Mutating a minibinder against Luteibacter competence protein J (ComJ)

Target, ComJ: MREIFSIDVSHRQLAVFSPDLENPFNVWTDEAFRVGYSWRPESCSFASDEDGAHQVDVIVDDAFPEPAQDAVRSIEVLLDISSIAELEVASISESRVLPLRAGRYRVRSEYIPAATVALPRFVLALAPLLKPAH

Starting binder: MLTDEEKIKIILQLIDLIDKLRKRGYSDKDIENAANFYILRQSPDEEDKEFFRKVVEEILLNN

Predicted starting complex, target first:
């Protein structure tokens, strides 16, 4: 699966979680701020370098795609998708909900700064930690 | 060190953050967590950070 969409990122945060998660926005410690993400098994928030419209590219496959050459940050975490089988990608202002099979995923978040004619981007690669059975 | 003008700008941004999350139905816990990220970005000074955390608490208490 590959989904490309735009999200208005306000207050420089983008989060990923299942929509049924209670209190999906994570605590930001000084350490989390320093490394640019705040994580727990059910929810991860990522810092952006600016506010405003960002392109978000969500790629779900058995393996990560080639890394983006112009990414200035690359963060890998594990993320649990609940039994409702949905992924929410949310800023403070808005969100997008996508279908995603329940389970544990390796997630790679890459941040690509704006270019002259290109929005800043998040590339979110998700790969199941365990391959599906036959 | 933040000036009074800079503090006012930050407070207005915190009000905007709170309003947006409340309109989307998020809890005060979520709002405090998201606001703390914004506060950490504004100043390394612990007095400034504590000031803004108390401002957020006051806004949430008063609706």
């Amino acid at each position: 699966m590959r989904e490309i969409f735009s999200i208005d990122v306000s207050h420089r945060q983008l989060a990923v979680f299942s929509p049924d998660l209670e209190n999906p926005f994570n605590v930001w410690t000084d350490e989390a701020f320093r490394v640019g993400y705040s994580w727990r098994p059910e929810s991860c928030s990522f810092a952006s370098d600016e506010d405003g419209a960002h392109q978000v590219d969500v790629i779900v496959d058995d393996a990560f795609p080639e890394p983006a050459q112009d990414a200035v940050r690359s963060i890998e975490v594990l993320l649990d998708i609940s039994s409702i089988a949905e992924l929410e990608v949310a800023s403070i202002s808005e969100s997008r909900v996508l279908p995603l099979r329940a389970g544990r995923y390796r997630v790679r978040s890459e941040y690509i700064p704006a270019a002259t004619v290109a929005l800043p981007r998040f590339v979110l690669a998700l790969a199941p930690l365990l391959k599906p059975a036959h | 060190m933040l000036t009074d003008e800079e503090k006012i700008k930050i407070i207005l941004q915190l009000i905007d953050l709170i309003d947006k999350l409340r309109k989307r139905g998020y809890s005060d816990k979520d709002i405090e967590n998201a606001a703390n990220f914004y506060i950490l970005r504004q100043s390394p000074d612990e007095e400034d950070k504590e000031f803004f955390r108390k401002v957020v608490e006051e806004i949430l208490l008063n609706n």

All structures and binding outcomes here were computed, and none was checked by experiment.

1. K20A, in the binder's first helix, was predicted to be damaging. The long lysine side chain had rested against I92 in a target loop, whereas alanine hardly reached it. The lysine's hydrocarbon stem probably provided useful cover for that nonpolar residue. The starting binder remained the template.

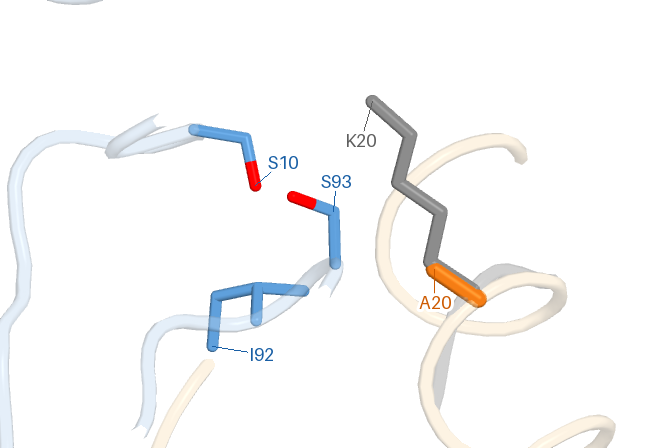
K20A near target S10, I92 and S93, with the old side chain in gray, the new one in orange and target residues in blue. Here and below, any dashes link polar atoms that lie close in one sampled model; the text goes by what most predictions agree on, which may be fewer bonds.

2. Q13S in helix 1 and S43T in a binder loop together gave stronger predicted binding. Glutamine had only leaned on target H11, while the smaller serine hydrogen-bonded to it through both backbone and side chain. Binder Y38 also met H11, although D16 lost its hydrogen bond there and R24 its salt bridge to target E88. Position 43 made no lasting contact either way, so S13 was the likelier contributor, but it was not tested alone. This design became the template.

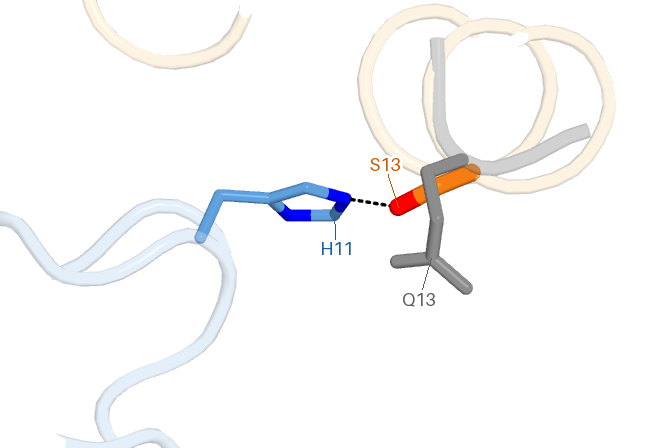
Q13S beside target H11.

3. With K29H and D30Y in helix 2, predicted binding was far weaker. Binder D30 had sat against target N23 and F25 and hydrogen-bonded to the F25 backbone, while K29 only grazed N23. The variant could not be placed reliably on the target. A bulky tyrosine may not have suited the aspartate's spot against this loop, though the histidine could share the blame. Both were dropped.

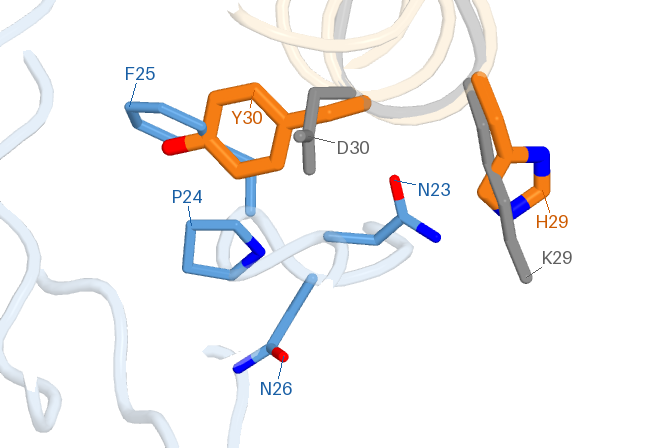
D30Y and K29H, laid onto the earlier design's pose, with target N23, P24, F25 and N26.

4. Pairing D16Y in helix 1 with D30N in helix 2 was predicted to be severely damaging. Again no trustworthy binding arrangement emerged. D16 had lain against target H11, and binder D30 against the loop carrying F25. Asparagine keeps aspartate's size but loses its charge and changes its hydrogen bonding, so that site may be exacting. Tyrosine crowding H11 was also possible. The template was kept.

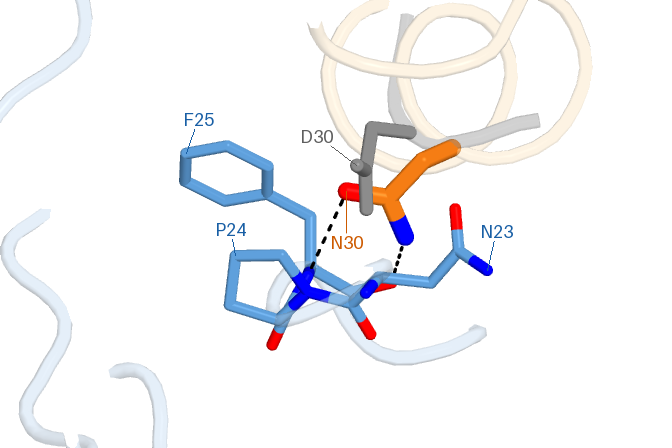
D30N with target N23, P24 and F25.

5. F37Y, in helix 2, was predicted to be advantageous. Both rings nestled among the same target residues: R12, Q13, W28, F33 and A47. Tyrosine preserved the aromatic packing and added a hydroxyl, which may suit a partly polar pocket, but no new contact explained the gain. Y37 was carried forward.

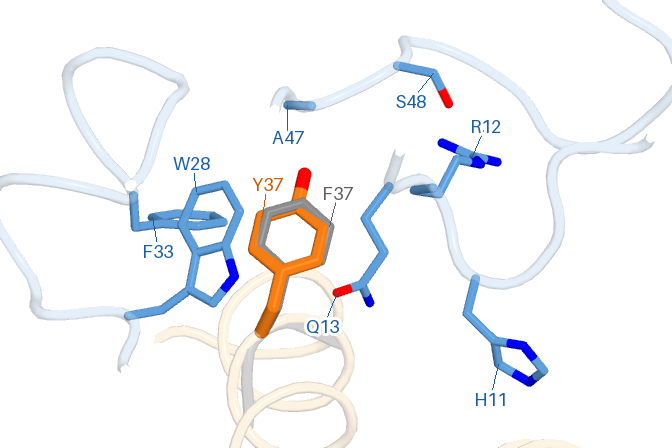
F37Y among target H11, R12, Q13, W28, F33, A47 and S48.

6. Y37D at the same position made predicted binding much weaker. The ring had filled the space between target R12, Q13, W28, F33 and A47, and without it the binder had no dependable placement. Aspartate probably left that space unfilled and put a charge beside nonpolar groups, which nearby target R12 apparently could not offset. Tyrosine stayed.

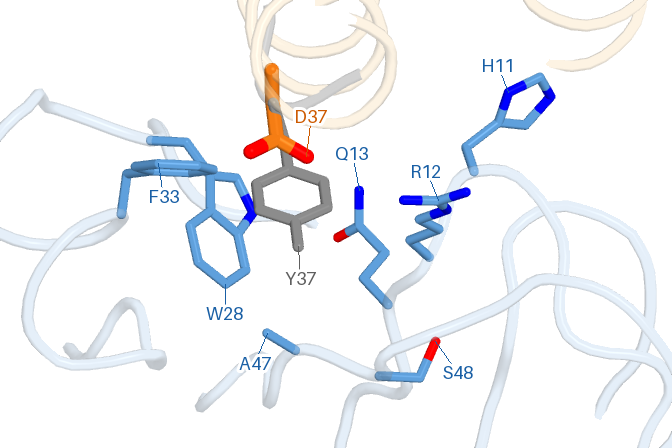
Y37D among target H11, R12, Q13, W28, F33, A47 and S48.

7. Y26N, in the loop between the binder's first two helices, was predicted to be highly damaging. Tyrosine had lain against target P24 and F25, and asparagine only brushed them. Binder R24 regained its salt bridge to target E88, but that did not rescue the design. A small polar group was presumably a poor partner for those two nonpolar rings, and the template kept Y26.

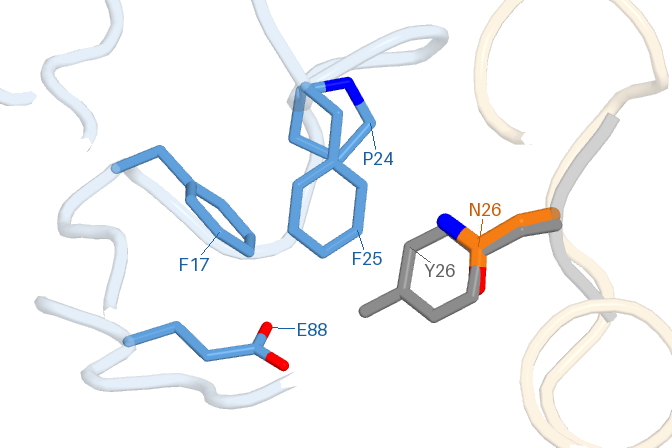
Y26N with target F17, P24, F25 and E88.

8. Predicted binding grew stronger with L40M in helix 2. Leucine had touched target W28 and F33, while methionine in this model touched only F33. Binder R41 gained a hydrogen bond to the backbone of target S48, and N36 lost one to that of W28. The flexible, unbranched methionine may have let the helix settle better, though the contacts gave no clear reason. M40 joined the template.

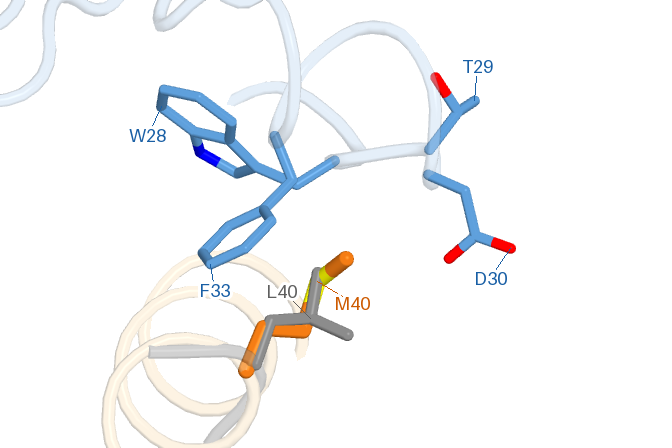
L40M with target W28, T29, D30 and F33.

9. P44D, in the loop after helix 2, was predicted to be tolerated, with no real change in binding. Neither residue made sustained contact with the target, which probably explained why exchanging a rigid proline for a charged residue mattered so little. Binder L17 picked up contact with target I92, but the mutation was not adopted.

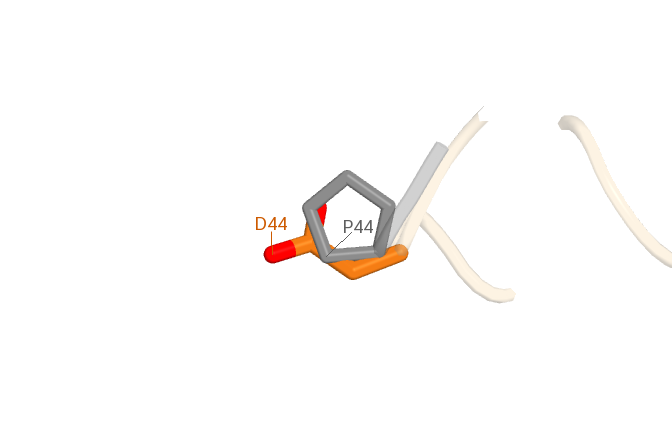
P44D, with no target residue close enough to be drawn.

10. R41M, in helix 2, left predicted binding essentially unchanged. Arginine had touched target R12 and F33 and hydrogen-bonded to the S48 backbone, at the cost of placing its positive charge near that of R12. Methionine kept the packing and removed both the repulsion and the hydrogen bond, changes that may have cancelled out. The template retained R41.

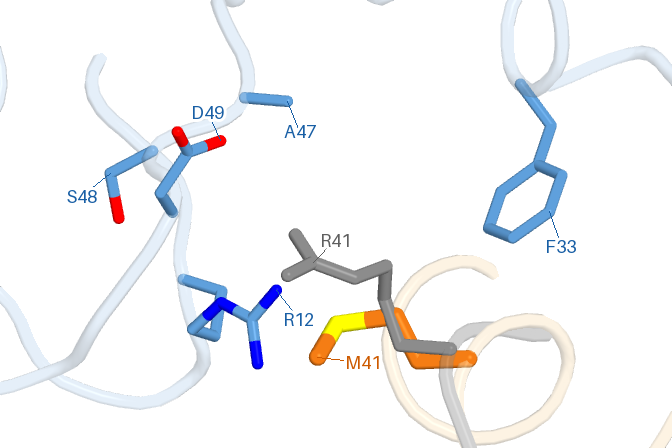
R41M with target R12, F33, A47, S48 and D49.

11. S13A and R24P, both in helix 1, were predicted to be very damaging. Alanine kept the backbone hydrogen bond to target H11 but lost the one from the hydroxyl. R24 had bonded to the backbone of target S91, I92 and E94, and to S95, while lying along S93 and E94. Proline kept none of this and might also have distorted the helix. Losing that network was probably the larger cost, and neither mutation was kept.

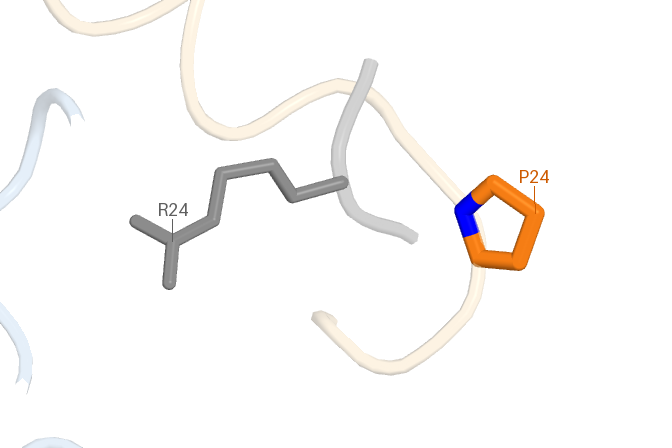
R24P, with the old binder laid onto the new pose and no target residue near enough to be drawn.

12. L21V in helix 1, combined with the reversion M40L, yielded far weaker predicted binding. L21 had bridged target F25 and I92, but the shorter valine reached only I92. L40 again touched target W28 as well as F33, while binder S13 lost both hydrogen bonds to H11. Design 8 had already favored methionine at 40, and the gap beside F25 probably added to the loss. The template stood.

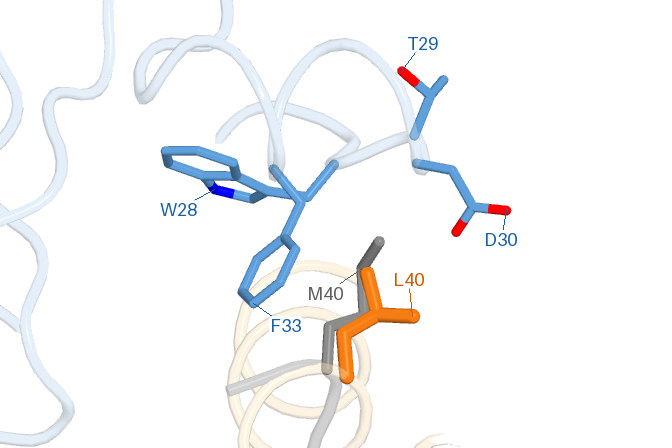
M40L with target W28, T29, D30 and F33.

13. D16I in helix 1 plus R41N in helix 2 was predicted to be strongly damaging. Isoleucine made little contact with target H11, where aspartate had rested. Asparagine kept contact with target F33 but gave up R12 and the S48 hydrogen bond. Design 10 had shown that bond to be dispensable, so lost packing at H11 or R12 seemed the likelier cause. Both mutations were discarded.

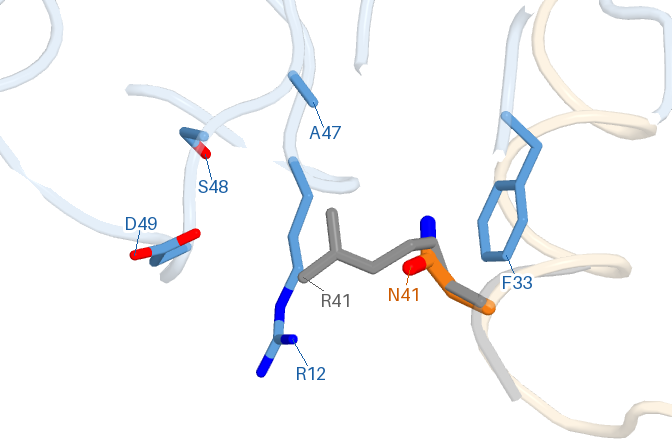
R41N with target R12, F33, A47, S48 and D49.

14. N36G and R41V, both in helix 2, were predicted to be advantageous. N36 had only skimmed target W28, and glycine made no stable contact. Valine still packed against target R12 without the like charge, while giving up F33 and S48. Binder N33 and A34 now met target F25, and Y38 met R12. Smaller side chains may have let the helix sit closer, but neither mutation could be credited alone. The pair entered the template.

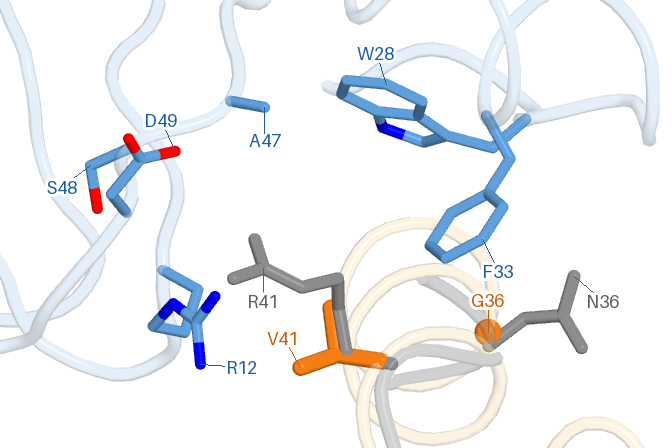
R41V and N36G with target R12, W28, F33, A47, S48 and D49.

15. L21M, in helix 1, was predicted to be tolerated, leaving binding about level. Like leucine, and unlike valine, methionine spanned target F25 and I92, suggesting that nonpolar reach mattered more than exact shape. Elsewhere, small gains and losses appeared to balance: R24 recovered its salt bridge to target E88, for example, while K20 lost a hydrogen bond to S93. Leucine was retained.

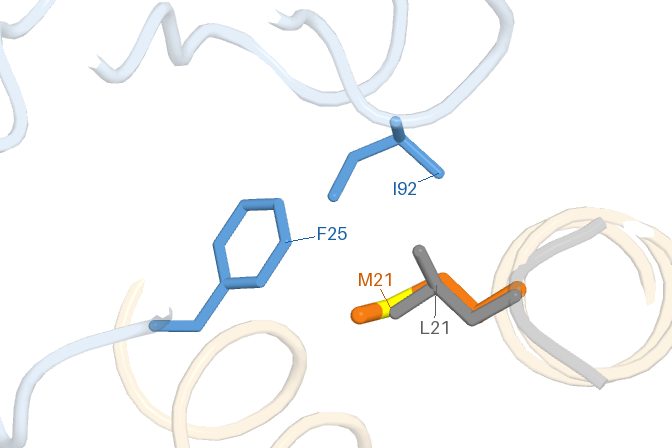
L21M with target F25 and I92.

16. Predicted binding was weaker with Y26V in the first loop and Y38W in helix 2. Valine still touched target P24 and F25, and tryptophan still touched H11 and R12. However, binder S13 lost a hydrogen bond to H11, and R24 lost one to the I92 backbone. A smaller loop residue or a larger ring may have shifted the binder, though their effects could not be separated. Both tyrosines stayed.

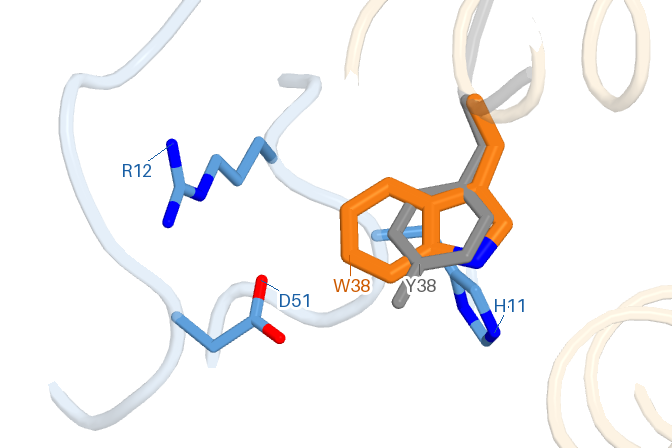
Y38W with target H11, R12 and D51.

17. R24H in helix 1 together with V41W in helix 2 was predicted to be damaging. Histidine only grazed target I92, S93 and E94, losing all of arginine's hydrogen bonds, and binder K20 lost hold of S93. Tryptophan kept contact with target R12 and added F33. Histidine's shorter reach was the more plausible cause, although tryptophan's bulk could not be excluded. The template was unchanged.

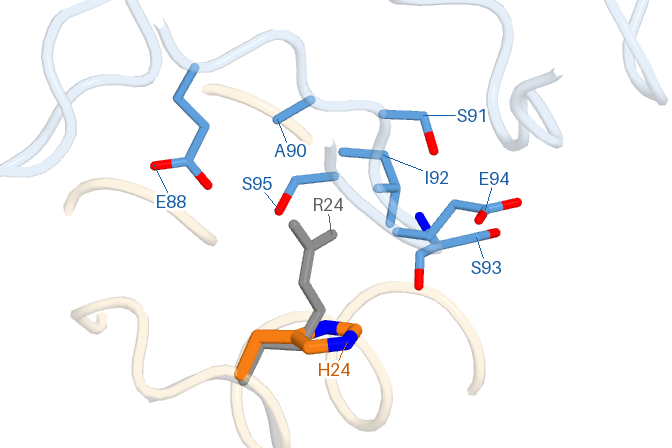
R24H with target E88, A90, S91, I92, S93, E94 and S95.

18. L17T, in helix 1, resulted in much weaker predicted binding. Threonine touched target H11 as leucine had, and even added a hydrogen bond. However, binder S13 lost a hydrogen bond to H11, D16 lost contact with it, and K20 came off target I92. Leucine's nonpolar bulk and greater helix preference probably supported these neighbors. It was kept.

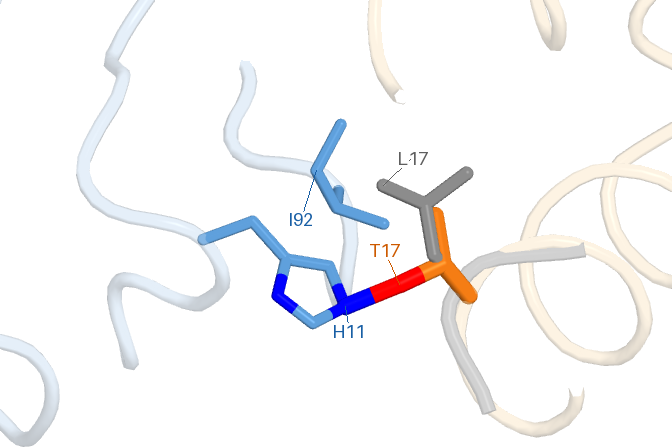
L17T with target H11 and I92.

The best overall was design 14, carrying Q13S, N36G, F37Y, L40M, R41V and S43T. Its interface was modelled with confidence, and its predicted binding was far stronger than the starting binder's.

Final binder: MLTDEEKIKIILSLIDLIDKLRKRGYSDKDIENAAGYYIMVQTPDEEDKEFFRKVVEEILLNN

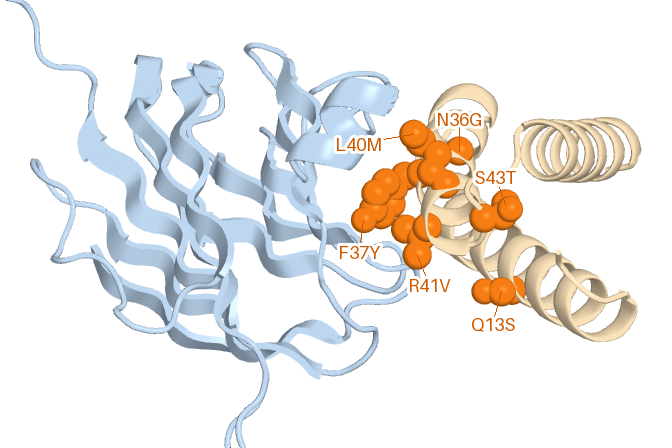
The whole final complex, with the target pale blue, the binder pale orange and side chains that differ from the start as orange spheres.

For this target, the predictions favored an aromatic residue at binder position 37, preferably tyrosine, in the pocket lined by target W28 and F33, with methionine nearby at 40. Around target P24, F25 and I92, they favored tyrosine at 26, leucine or methionine at 21, and lysine's long stem at 20. Target H11 was best served by leucine at 17 and, probably, a small hydrogen-bonding serine at 13.

Evidence from paired mutations was less certain. It supported arginine at 24 to bond with the target's S91 to S95 stretch, aspartate at 16 and 30, and compact, uncharged valine at 41 alongside glycine at 36.

The predictions argued against shortening the packing residues at 20 and 21, or placing small polar groups at 17, 26 and 37. Chasing individual polar contacts was also unrewarding: neither the salt bridge to target E88 nor an extra hydrogen bond from position 17 made up for lost packing.